Engineer: The target is a nuclear transport factor 2 family protein from Sphaerisporangium.

Target sequence: MDVIERYFQVAQRQDHEGVAACFSEDGVVVDEGRAYRGRPEIQGWREATAGTWTYTVTVLDTEHLGGQEYKAHTLVRGDFPGGEVKLTFRFTLRDGLIARLHIGEQP

Starting minibinder: SALPERVTVRQRVNGRLKELEFERVDGEYEPAPPHRGMSAPLRLWLRDAVGNAPDELARRVAREVLELIERRRREARANQ

Analyst: All structures and binding changes here are computed predictions, unconfirmed by measurement.

Engineer: What does His35→Leu do in the binder?

Analyst: Predicted affinity is essentially unchanged, so the parent sequence stays. Either loop side chain rests against target Thr52, suggesting that this contact doesn't need histidine's polar ring.

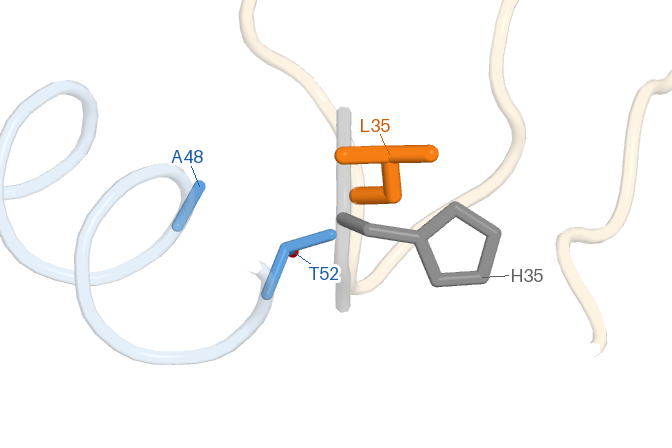
His35→Leu near target Ala48 and Thr52, with the old side chain gray, the new one orange and target residues blue. Dashes in these pictures mark polar contacts in a single prediction; the description keeps to bonds found in a majority of the models.

Engineer: And Leu42→Phe, in the first helix?

Analyst: The predicted effect is neutral, and leucine stays. Both residues contact target Trp53. With phenylalanine, binder Met38 and Arg73 gain polar contacts while Leu20 leaves that tryptophan, possibly an even trade.

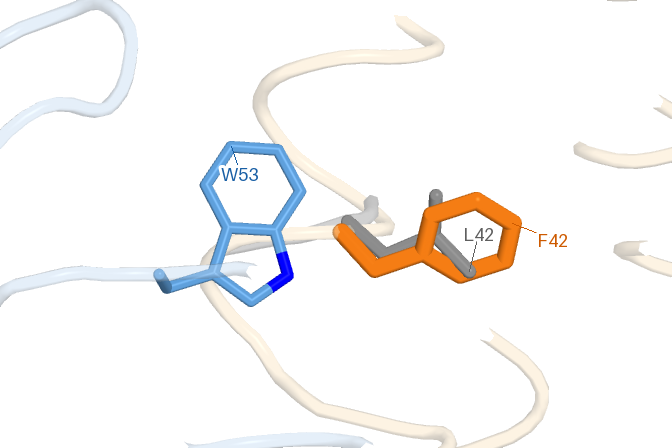
Leu42→Phe beside target Trp53.

Engineer: What about Arg36→Leu in the loop?

Analyst: It is predicted to strengthen binding and enters the parent sequence. Arginine lies against target Arg34, whereas leucine only grazes target Ala48 and Thr52. The benefit may come from the loop resettling: binder Met38 and Ser39 gain backbone hydrogen bonds to target Thr49 and Asp31, respectively.

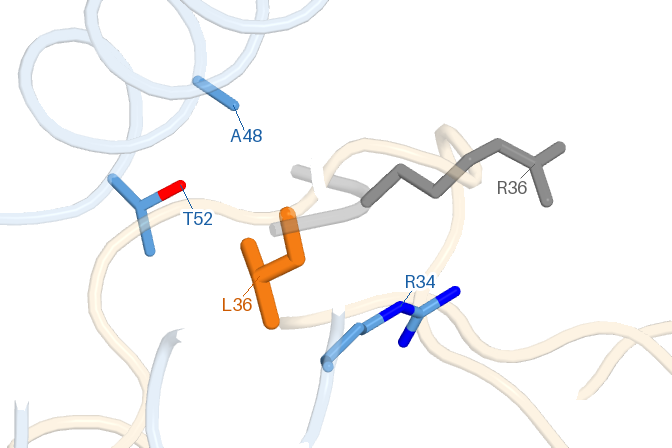
Arg36→Leu with target Arg34, Ala48 and Thr52.

Engineer: How does Pro34→Ser + Ser39→Ala + Ala40→Leu + Leu42→Gln fare?

Analyst: This variant is expected to be a much weaker binder. Although Leu40 adds contact with target Val85, hydrogen bonds to target Arg34 and Glu32 disappear, and polar Gln42 scarcely reaches target Trp53. No substitution can be blamed individually.

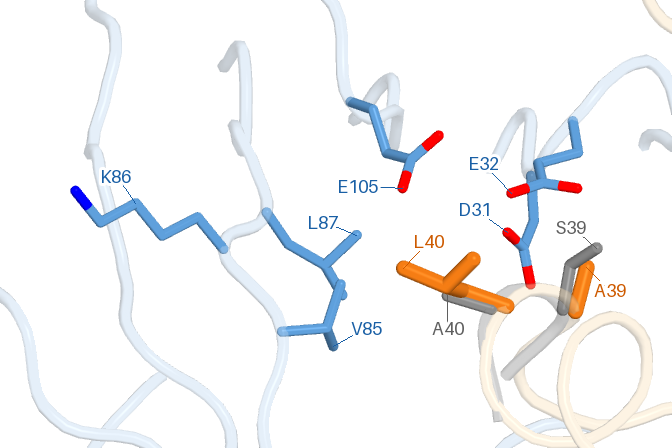
Ala40→Leu and Ser39→Ala near target Asp31, Glu32, Val85 and Leu87.

Engineer: Val13→Tyr + Met38→Thr + Ala40→Tyr + Arg73→Tyr?

Analyst: Predicted affinity decreases sharply. Tyr40 and Tyr73 hydrogen-bond to target Glu105, but Arg73's salt bridges vanish, as do the backbone bonds to target Thr49 and Asp31. The added aromatic contacts apparently cannot compensate.

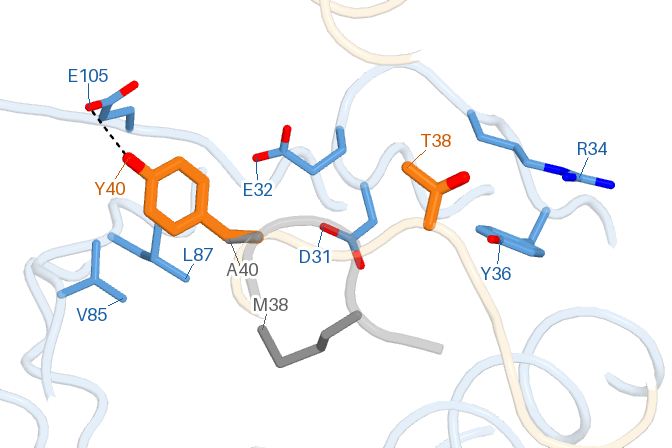
Met38→Thr and Ala40→Tyr near target Arg34, Tyr36 and Glu105, with the old binder overlaid on the new pose.

Engineer: His35→Tyr + Met38→Phe + Ser39→Gly + Arg73→Ala?

Analyst: The predicted effect is negative. The first three positions keep only glancing contacts, with Phe38 leaving methionine's place against target Thr49 and Tyr55. Uncharged Ala73 cannot form salt bridges with target Glu32 and Glu105.

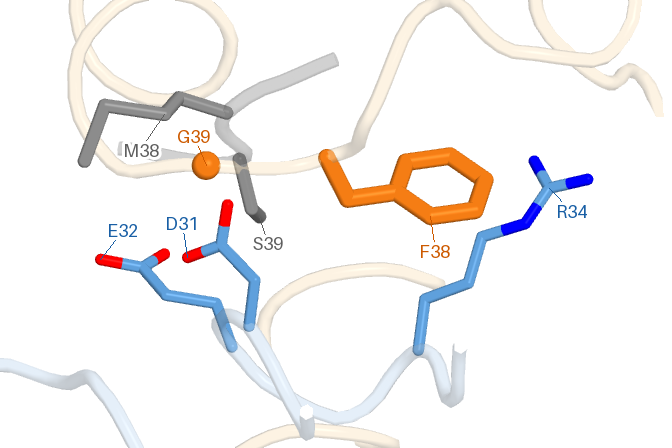
Met38→Phe and Ser39→Gly near target Asp31 and Glu32, with the old binder overlaid on the new pose.

Engineer: What happens with Lys18→Val, on the second strand?

Analyst: It is predicted to weaken binding greatly. Valine still touches target Trp53 but loses lysine's salt bridge to target Asp79 and hydrogen bond to the target's Thr52 backbone. Binder Arg16 takes over both, yet the backbone bonds to target Thr49 and Asp31 break. The long, charged lysine may help position the wider interface.

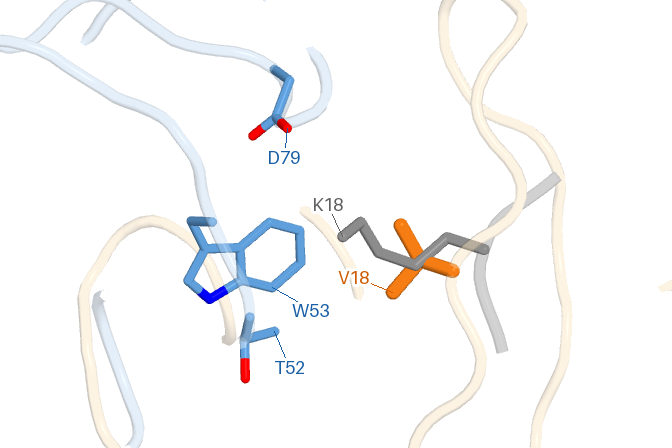
Lys18→Val with target Thr52, Trp53 and Asp79.

Engineer: Leu36→His + Gly37→Arg + Leu42→Met + Arg43→Ser?

Analyst: The variant is predicted to bind far more weakly. Arg37 meets target Trp45, but Met42 hardly reaches target Trp53, and Ser43 gives up the salt bridges to target Glu32 and Glu105. The backbone bonds to target Thr49 and Asp31 also go.

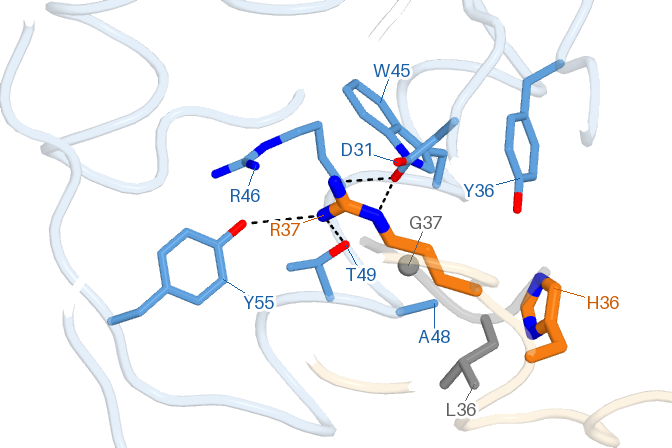
Gly37→Arg and Leu36→His near target Tyr36, Trp45 and Thr49.

Engineer: And Ala76→Asp, in the second helix?

Analyst: Predicted affinity increases, making this the parent sequence. Alanine merely brushes target Gly33, while aspartate fits against target Glu32, Gly33 and His102 and hydrogen-bonds to the histidine. Binder Gln80 also bonds to that histidine, and Leu36 gains backbone bonds to target Thr52 and Trp53. A longer side chain that accepts hydrogen bonds seems to suit this spot.

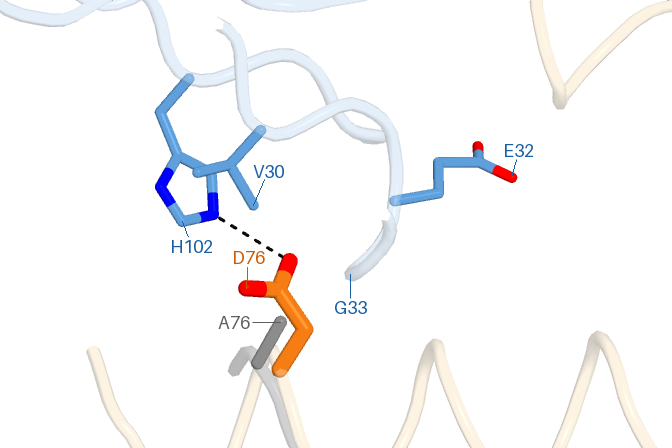
Ala76→Asp with target Glu32, Gly33 and His102.

Engineer: Pro41→Arg + Arg43→Thr + Arg72→Asn + Gln80→Asn?

Analyst: Together they are predicted to weaken binding. Arg41 adds contact with target Tyr55, but Thr43 replaces salt bridges with a hydrogen bond to target Glu32. Asn72 loses target Arg34, and Asn80 bonds to target Arg100 instead of His102.

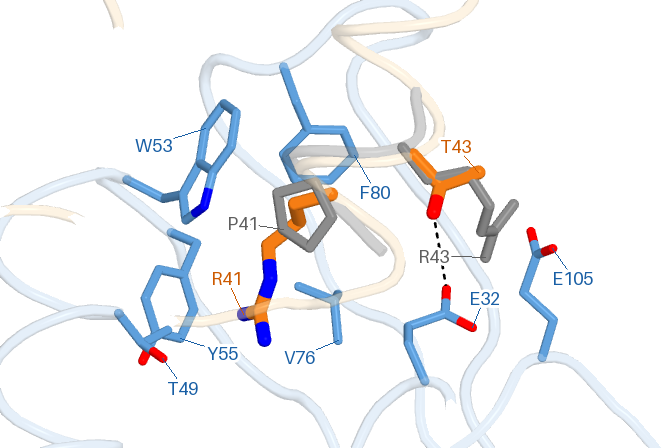
Pro41→Arg and Arg43→Thr near target Glu32, Trp53, Tyr55 and Phe80.

Engineer: What does Arg73→Lys do?

Analyst: Predicted affinity holds about level, and arginine stays. Lysine keeps the salt bridge to target Glu105 and touches target Glu32 without bridging it, so retaining a positive charge may be enough.

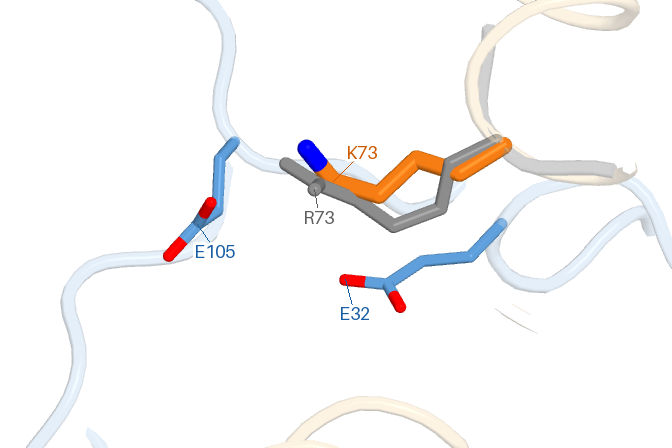
Arg73→Lys with target Glu32 and Glu105.

Engineer: Val13→Arg + His35→Ala + Leu36→Ala + Arg43→Trp?

Analyst: The predicted effect is strongly negative. Both alanines only skim the target, and Leu36's backbone bonds are lost. Bulky, neutral Trp43 finds no stable partner where arginine pairs with the target's glutamates.

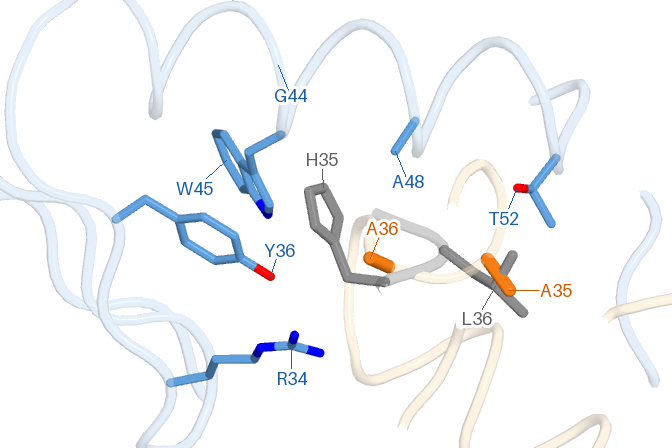
Leu36→Ala and His35→Ala near target Arg34, Tyr36, Ala48 and Thr52.

Engineer: Met38→Thr + Arg43→His + Asp48→Phe + Asp76→Arg?

Analyst: This is expected to be a far weaker binder. The original residues contact target Thr49, Glu32, Pro81 and His102, among others. The variant cannot be placed reliably, so its contacts offer no explanation.

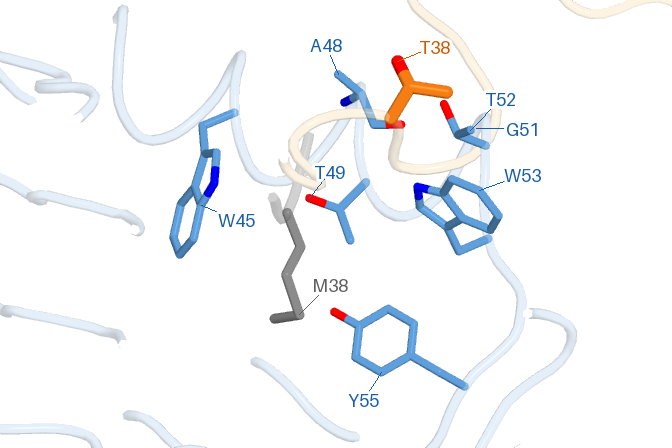
Met38→Thr near target Thr49 and Tyr55, with the variant overlaid on the parent sequence's pose.

Engineer: Pro34→Asp + Leu36→His + Met38→Leu + Arg43→Asn?

Analyst: Predicted affinity decreases steeply. Leu38 keeps methionine's contacts and adds target Leu87 and Ile103, but Asn43 only hydrogen-bonds to target Glu32, and binder Lys18 loses its bridge to target Asp79. Lost charge pairing may outweigh the extra hydrophobic contact.

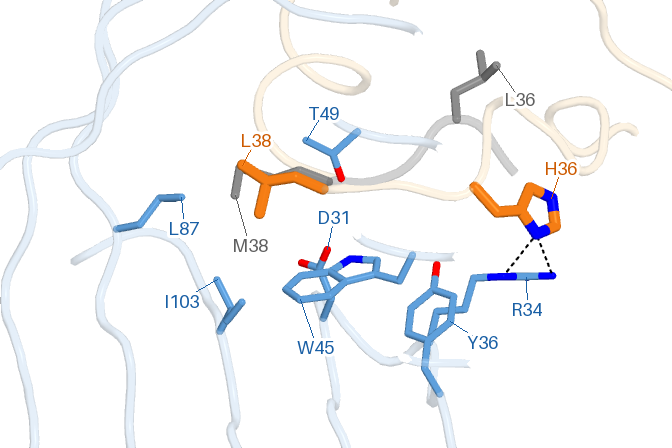
Met38→Leu and Leu36→His near target Arg34, Thr49, Leu87 and Ile103.

Engineer: Glu19→Tyr + Gly37→Pro + Pro41→Leu + Arg73→Ala?

Analyst: That combination is predicted to bind much more weakly. Position 19 has no lasting contact either way. Pro37 settles against target Thr52 and Leu41 adds target Tyr55, but Arg73's salt bridges go, and binder Pro34 and His35 lose contacts with target Arg34. Replacing flexible glycine with proline might also strain the loop.

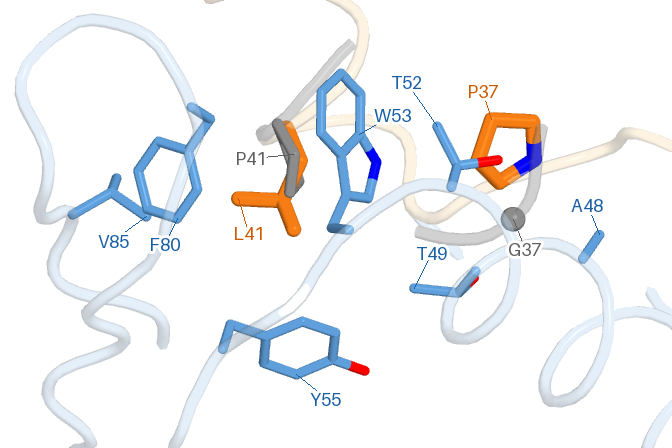
Gly37→Pro and Pro41→Leu near target Thr52, Trp53, Tyr55 and Phe80.

Engineer: How about Leu44→Tyr, in the first helix?

Analyst: The predicted effect is negative. Tyrosine keeps leucine's contacts with target Phe80 and Val85 and hydrogen-bonds to target Glu105. However, binder Met38 and Arg72 lose packing against target Thr49 and Arg34, so the larger ring may shift the fit.

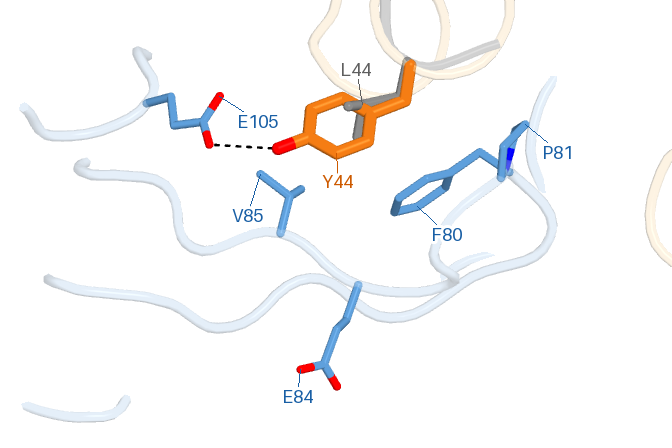
Leu44→Tyr with target Phe80, Val85 and Glu105.

Engineer: Pro34→Glu + Leu36→Arg + Ser39→Ala + Trp45→Tyr?

Analyst: This variant is predicted to bind more tightly and becomes the parent sequence. Position 34's backbone bond moves from target Arg34 to Thr52, which binder His35 now also bonds to. The restored Arg36 trades leucine's backbone bonds for one to target Tyr36 and lies against target Arg34 despite their like charges. Ala39 loses serine's bond to target Glu32 but keeps the backbone bond to target Asp31, and Tyr45 preserves contact with target Trp53 and Pro81. Arg36 and Ala39 both appear in less favored designs too, so their value probably depends on their neighbors.

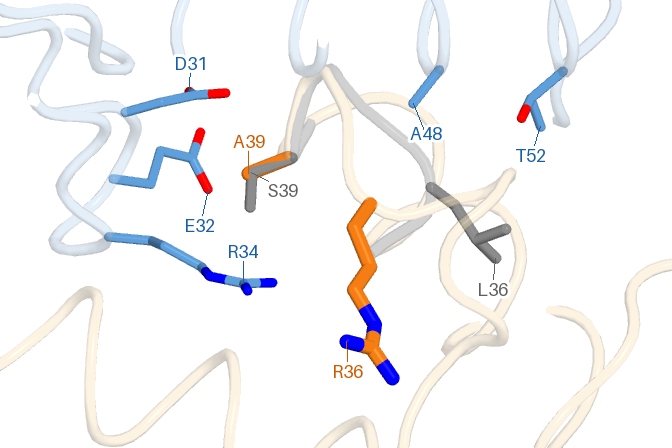
Leu36→Arg and Ser39→Ala near target Asp31, Glu32, Arg34 and Thr52.

Engineer: Which design is best overall?

Analyst: That last variant, which is expected to be a much stronger binder than the starting design. Its net substitutions are Pro34→Glu + Ser39→Ala + Trp45→Tyr + Ala76→Asp.

Final sequence: SALPERVTVRQRVNGRLKELEFERVDGEYEPAPEHRGMAAPLRLYLRDAVGNAPDELARRVAREVLELIERRRREDRANQ

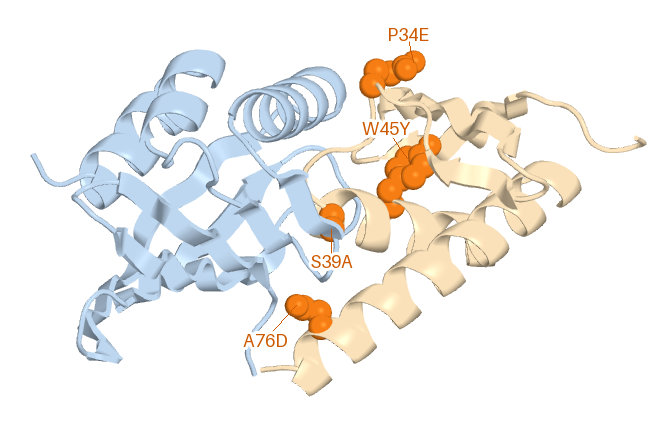
The final complex, with the target pale blue, the binder pale orange and side chains that differ from the start as orange spheres.

Engineer: What does this target want from a binder?

Analyst: The predictions favor nonpolar and aromatic side chains over target Trp53, Phe80, Pro81, Val85 and Leu87, supplied by binder Val13, Leu20, Ala40, Pro41, Leu44 and Tyr45. Around that patch, they favor positive charges: binder Lys18 facing target Asp79, and binder Arg43 plus arginine or lysine at 73 facing target Glu32 and Glu105. They also favor aspartate at binder position 76 to bond with target His102, and a loop shape that lets binder positions 38 and 39 make backbone bonds to target Thr49 and Asp31.

They argue against valine at binder position 18 and tyrosine at 44. Replacing Arg43 or Met38, or removing the charge at 73, also looks risky, though that evidence comes only from combined substitutions. An extra contact seldom seems worth disturbing the salt bridges and backbone bonds that position the binder.